Nanobody variants against a Duganella HigA antidote protein

Target, a HigA family addiction module antidote protein from Duganella (possibly a single domain of it): MSASLQEIHPGEILREEFMKPLGLSEAELVSALDVPGGELIALIAEAGPVTQNLARALAAHFKVSVQFWLNLQAAYDAGMKENGGRQ

Starting binder, a 124-residue nanobody (VHH): EVQLVESGGRLVRTGGSLRLSCAASGFTFSSYNMGWFRQAPGKEREVVAAILKSGDVPWHADFVKGRFTISRDNAKNTVYLQMNSLKPEDTAVYYCAAGRSFITLIGGTGDLYWGQGTQVTVSS

Predicted complex (target, then binder):
């Protein structure tokens, strides 16, 4: 596949910028967050989006804003529209 | 050798605006998260804003939300801090920082590169 723009799924950001540097496993994060684990697991696997519930839980846990997480999703969605609009 | 060189700090009046720049060299700029910190006399250094290396998504501390805007230009290896509605309590030395991990950057920990700082003074 040709080189893509810098449209990175929020799940990659969660894994590489938060979980890996802090030594957090998926299981540990699922246990720590007060949300249904299915949404979180899907996000980590890049199979689902940052939902409002996830944004609130992640913001509370990592002490970054809810809007930060929503902005990651919005940037990803915008990039996918540009790349996928040719279908 | 890694270098971060801040510029643009000066004396401004309350309510004024100022744009800080930080020129980076000695590393692959697009592979680093960038941040701005400040330190007032007698206080600990505190994070002001940071911006992800991936997607250029900004984060701002609550005390500057709506007044300051971080941005980056990877083509120029430069990170900026636009400061509006300045207050006397914004008086500080402002430092540029670079880190591989976003969470450790905003925490001010880990293996961070630091600039030497630029003085911002806000007068009443």
């Amino acid at each position: 596949m040709s080189a893509s723009l810098q449209e990175i799924h929020p799940g990659e950001i969660l894994r590489e910028e938060f979980m890996k540097p802090l030594g957090l496993s998926e299981a540990e994060l699922v246990s720590a967050l007060d949300v249904p684990g299915g949404e979180l697991i899907a996000l980590i696997a890049e199979a689902g989006p940052v939902t409002q519930n996830l944004a609130r839980a992640l913001a509370a846990h990592f002490k970054v804003s809810v809007q930060f997480w929503l902005n990651l999703q919005a940037a990803y969605d915008a990039g996918m529209k540009e790349n996928g609009g040719r279908q | 050798e890694v270098q971060l060189v801040e510029s643009g700090g000066r004396l401004v009046r309350t309510g004024g605006s100022l744009r800080l720049s930080c020129a980076a060299s000695g590393f692959t700029f697009s592979s680093y998260n960038m941040g701005w910190f400040r330190q007032a006399p007698g206080k600990e250094r505190e994070v002001v804003a940071a911006i992800l290396k991936s997607g250029d998504v900004p984060w701002h501390a609550d005390f500057v939300k709506g007044r300051f805007t971080i941005s980056r230009d990877n083509a120029k290896n430069t990170v900026y801090l636009q400061m509006n509605s300045l207050k006397p309590e914004d008086t500080a030395v402002y430092y540029c920082a670079a880190g591989r991990s976003f969470i450790t950057l905003i925490g001010g920990t880990g293996d961070l590169y630091w600039g030497q700082g630029t003085q911002v003074t806000v007068s009443s």

The site is a mostly helical, largely hydrophobic surface that includes target I13, F18, P21, L22, F68 and L72, with I8 and V64 in loops and the acidic E17 among them. The starting binder meets it with N33 of CDR1, L52, K53, S54, V57 and W59 of CDR2, and S101, F102 and I103 of CDR3. Numbering is sequential along each chain and follows no antibody scheme.

Every structure and outcome here is computed, and none is confirmed by experiment. Each trial mutates the best design so far, called the template, and is compared with it. The first template is the starting binder.

1. True or false: would the I103R variant outperform the template in binding the target? Result: False, it is predicted to underperform. Binder I103, in CDR3, rests against target F18, P21 and L22, and its backbone hydrogen-bonds to the backbone of target E17. With arginine, the binder cannot be placed reliably on the target. A charged side chain is probably a poor match for this nonpolar patch, and the template keeps I103.

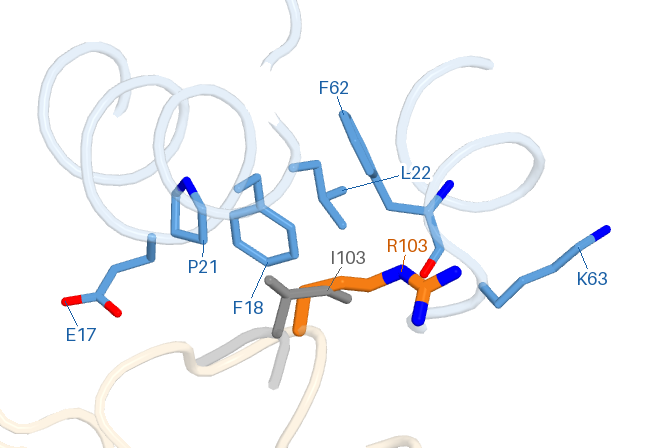
Binder mutation I103R near target E17, F18, P21 and L22, with the old side chain in gray, the new one in orange and target residues in blue. In every panel, a dashed line is a polar contact in that particular model; the discussion ignores those that don't recur across predictions.

2. How would you characterise the impact of F102Y on the bound state? Result: The modelled bound state is destabilised. Binder F102, in CDR3, lies against target E17, F18 and F68 and makes a backbone hydrogen bond to E17. Tyrosine adds only a hydroxyl, yet the binding mode becomes uncertain. There may be neither room nor a polar partner for that group among the target's rings, and F102 stays.

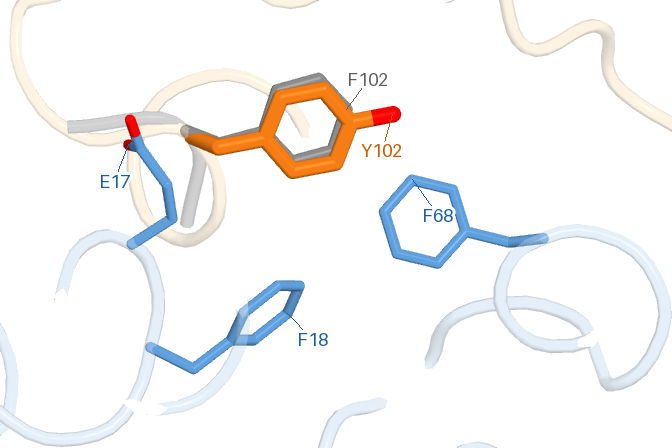
Binder mutation F102Y beside target E17, F18 and F68.

3. After S54M and F102R together, how well does this binder bind? Result: Far less well than before, by prediction. In the template, S54 of CDR2 touches target I8, while F102 sits against target F18 and F68. The variant yields no trustworthy arrangement from which to read new contacts. Trading an aromatic ring for a charge is a plausible cause, but the effect of S54M cannot be separated from it. Neither mutation is kept.

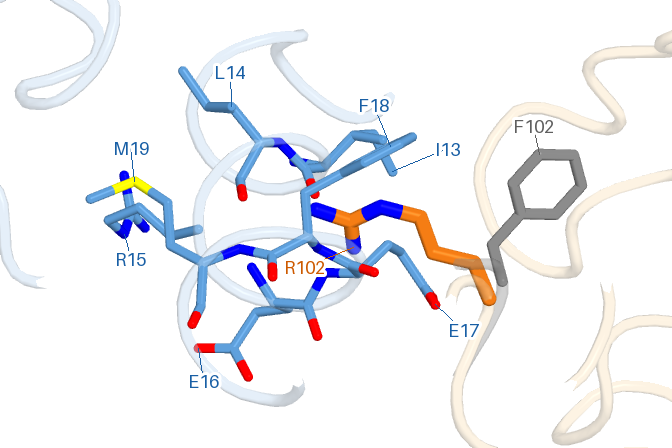
Binder mutation F102R, with the variant laid onto the earlier design's pose, near target I13, E17 and F18.

4. What is the call on N33K: keep, cut, or indifferent? Result: Cut; predicted binding worsens. Binder N33, in CDR1, hydrogen-bonds to target E17. Lysine might seem a natural partner for glutamate, but this variant's position on the target is unresolved. Target E17 already has a salt bridge with binder K53, and a longer side chain at 33 may be unable to reproduce asparagine's close hydrogen bond.

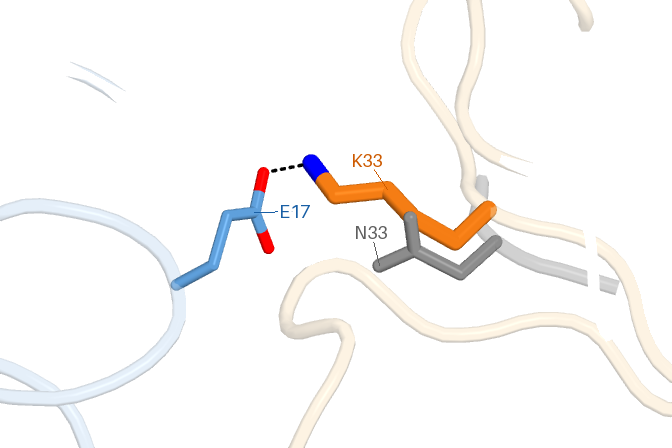
Binder mutation N33K beside target E17.

5. Which better describes the I103W variant: a stronger binder than the template, or a weaker one? Result: A weaker one, as computed. Isoleucine fits against target F18, P21 and L22, whereas tryptophan gives no dependable model of the complex. Hydrophobic character alone appears insufficient here, perhaps because the indole ring is too bulky. The template is unchanged.

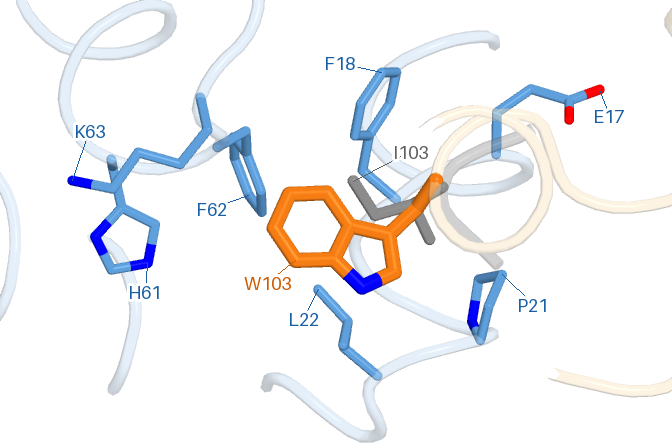
Binder mutation I103W near target F18, P21, L22 and F62.

6. True or false: would the S101L variant bind the target better than the template does? Result: False, it is expected to bind less well. Binder S101, in CDR3, sits against target P21. Leucine could in principle add nonpolar contact there, but the prediction settles on no clear docking. The larger side chain may crowd the loop that presents binder F102 and I103. Serine is retained.

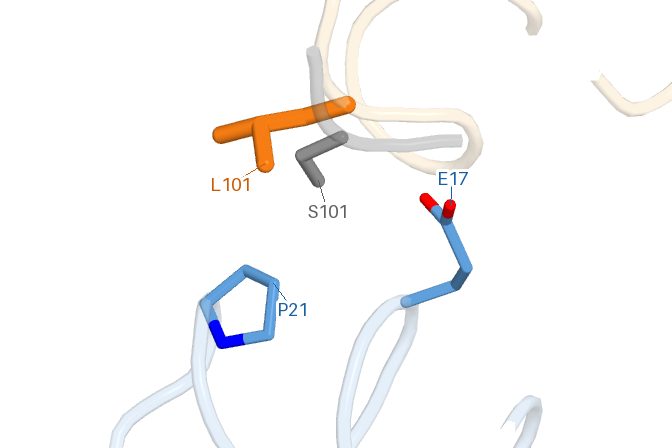
Binder mutation S101L beside target E17 and P21.

7. What do G55R and F102H together do to the bound state? Result: It is greatly destabilised in the prediction. Binder G55, in CDR2, only grazes target Q6, while binder F102 engages target E17, F18 and F68. The variant's contacts are too uncertain to interpret. Histidine is smaller and more polar than phenylalanine and may suit those aromatic neighbours poorly, though the arginine could also contribute. Both mutations are dropped.

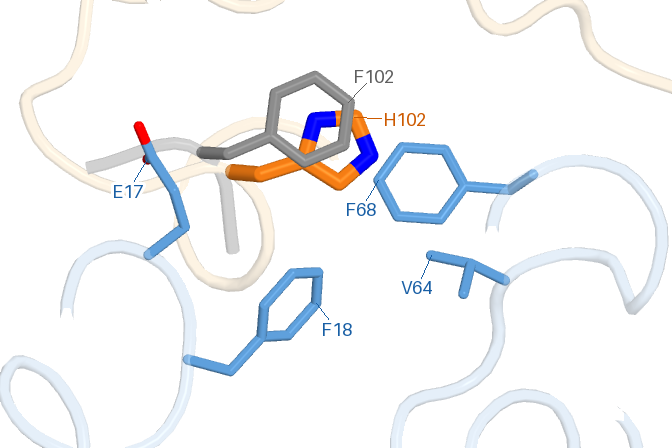
Binder mutation F102H near target E17, F18, V64 and F68.

8. After I106Y, how well does this binder bind? Result: Probably less well than before, according to the model. Binder I106, in CDR3, makes only glancing contact with target V64, and the tyrosine variant has no well-defined placement. So slight a contact does not explain the loss. The starting binder remains the template.

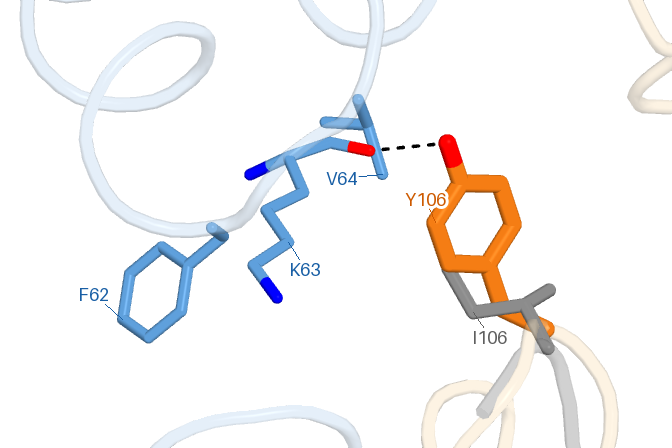
Binder mutation I106Y near target F62, K63 and V64.

9. What is the call on L52I with W59E: keep, cut, or indifferent? Result: Keep; predicted binding improves greatly. Both positions lie in CDR2. Binder W59 leans on target V64 and F68; glutamate preserves those contacts and also reaches target S65, hydrogen-bonding to its backbone and side chain. Binder I52 still meets target E17 and F68 but loses leucine's contact with target I13. A carboxylate suits the hydrogen-bond donors of S65, which suggests a reason for the gain, although this trial alone cannot divide the credit. The double variant becomes the template.

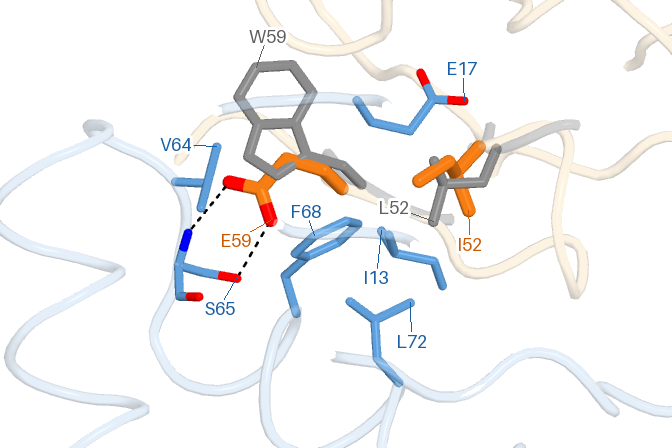
Binder mutations L52I and W59E near target I13, E17, V64, S65 and F68.

10. Is the I52L variant a stronger binder than the template, or a weaker one? Result: A stronger one, by prediction. Restoring leucine recovers the contact with target I13 while keeping those with target E17 and F68. Leucine branches farther from the backbone than isoleucine, a shape that seems to fit better here. This variant becomes the template. It differs from the starting binder only by W59E, so that mutation accounts for the large gain.

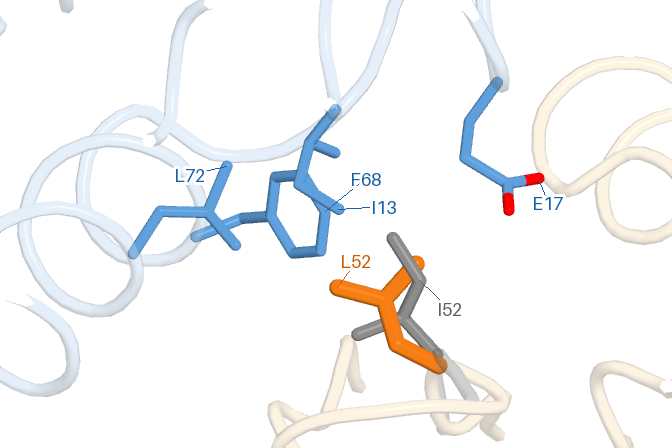
Binder mutation I52L near target I13, E17, F68 and L72.

11. True or false: would the G55P variant outperform the template? Result: True, it is predicted to bind better. Binder G55 has no consistent contact with the target in this template, whereas proline nestles against target I8, I13 and L72. Its ring probably helps by covering nonpolar surface that glycine leaves bare. G55P joins W59E in the template.

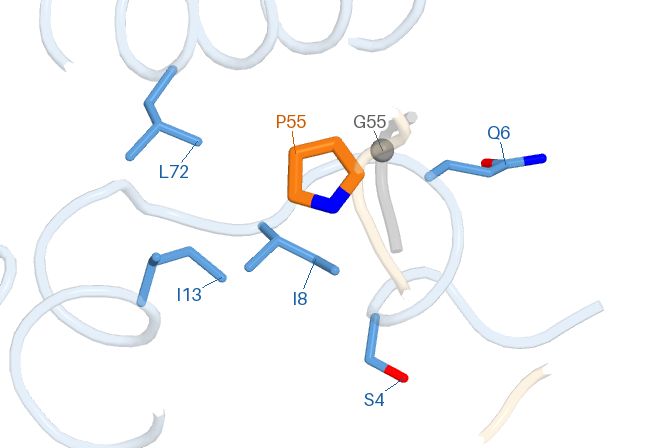
Binder mutation G55P near target I8, I13 and L72.

12. How would you characterise the combined impact of E59F and I103L on the bound state? Result: The computed bound state is strongly destabilised. Binder F59 touches only target V64, giving up glutamate's hydrogen bonds to target S65 and its contact with F68. Binder L103 meets target E17, F18 and L22, but lacks the backbone hydrogen bond and the contacts with target P21 and F62 that isoleucine has in this template. Elsewhere, binder N33 loses its hydrogen bond to target E17, and binder L52 and S101 part from target I13 and P21, respectively. A new hydrogen bond from binder S54 to target Q6 apparently cannot compensate. Either mutation or both could be responsible, and neither is kept.

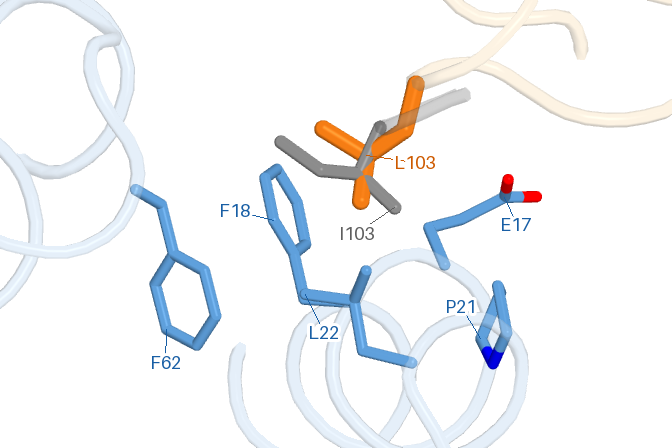
Binder mutation I103L near target E17, F18, P21, L22 and F62.

13. After N33S, how well does this binder bind? Result: It is expected to bind less well than before. Asparagine's hydrogen bond to target E17 gives way to a marginal touch, and binder L52 loses contact with target F68. Serine is polar but probably too short. Together with N33K, this suggests that the position depends on reach and hydrogen-bond geometry. N33 stays.

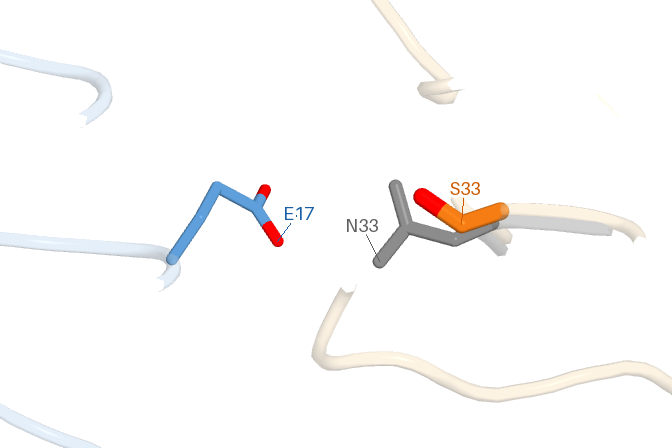
Binder mutation N33S beside target E17.

14. What is the call on R100D: keep, cut, or indifferent? Result: Indifferent; predicted binding is essentially flat. Binder R100, in CDR3, only brushes target E17, and aspartate does the same. That a charge reversal matters so little suggests this side chain lies outside the working interface. The template keeps R100.

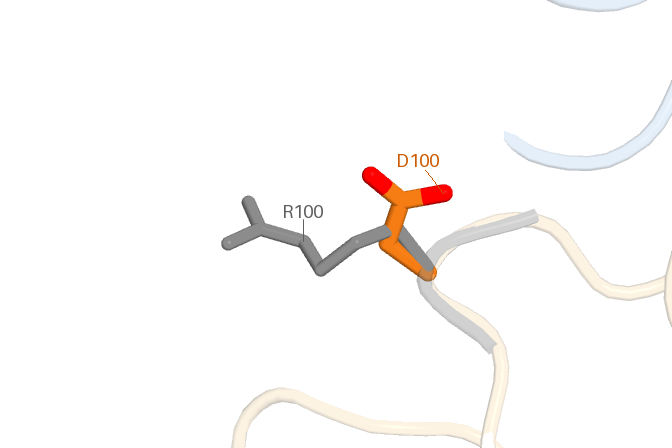
Binder mutation R100D, with no target residue close enough to be drawn.

15. Which better describes the R100N variant: stronger than the template, or weaker? Result: Neither; its modelled binding is about equivalent. Like arginine, asparagine has minimal contact with target E17. Positive, negative and neutral side chains thus fare alike here, consistent with a peripheral position. The template is unchanged.

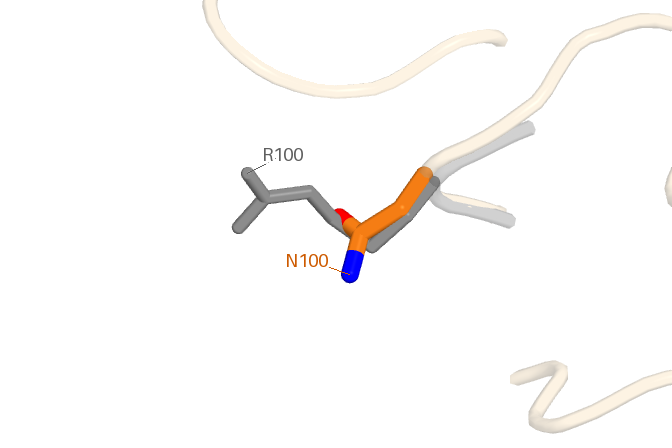
Binder mutation R100N, with no target residue near enough to appear.

16. True or false: would the P55V variant outperform the template in binding the target? Result: False, the two are predicted to roughly tie. Valine keeps proline's contact with target I13 but not those with target I8 and L72. Since it matches proline, which beats glycine, a small nonpolar group against I13 may matter more than proline's rigidity. P55 is retained.

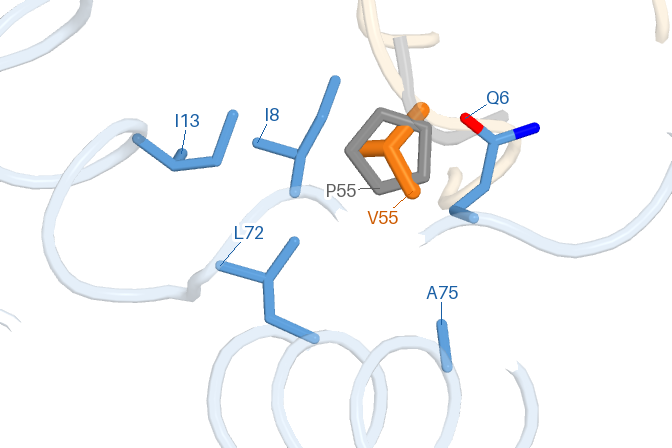
Binder mutation P55V near target I8, I13 and L72.

The best design overall is the template from trial 11. It carries W59E and G55P and is predicted to bind far better than the starting binder, with a confidently modelled interface.

Its sequence: EVQLVESGGRLVRTGGSLRLSCAASGFTFSSYNMGWFRQAPGKEREVVAAILKSPDVPEHADFVKGRFTISRDNAKNTVYLQMNSLKPEDTAVYYCAAGRSFITLIGGTGDLYWGQGTQVTVSS

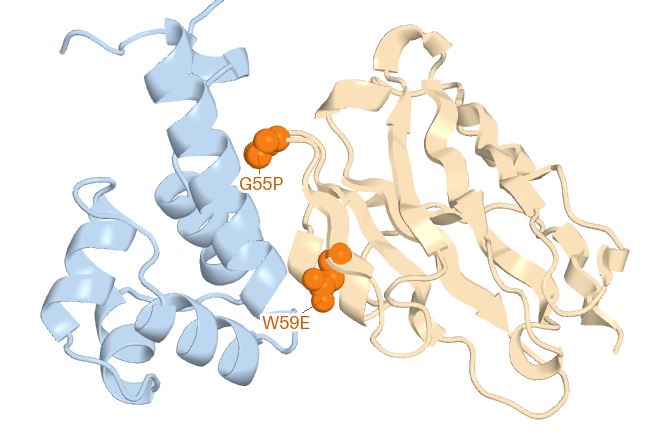
The whole final complex, with the target in pale blue, the binder in pale orange and the side chains that differ from the start as orange spheres.

What does this target want from a binder? The predictions favor closely fitted nonpolar side chains alongside well-placed polar ones. In CDR3, they favor phenylalanine at 102 against target F18 and F68, isoleucine at 103 against target F18, P21, L22 and F62, and a small serine at 101. In CDR2, they favor leucine at 52 and proline or valine at 55, each reaching target I13. Binder V57, never varied, covers target F68, N71 and L72.

Among polar contacts, the predictions favor glutamate at 59 to hydrogen-bond with target S65, and asparagine at 33 to hydrogen-bond with target E17. That target glutamate also engages the CDR3 backbone and forms a salt bridge with binder K53, another position left untested. Binder position 100 tolerates each substitution tried.

The predictions argue against polar or charged groups at 102, arginine or tryptophan at 103, lysine or serine at 33, isoleucine at 52, and the larger side chains tried at 101 and 106. They also disfavor an aromatic ring in place of glutamate at 59, where hydrogen bonding appears to serve better than bulk.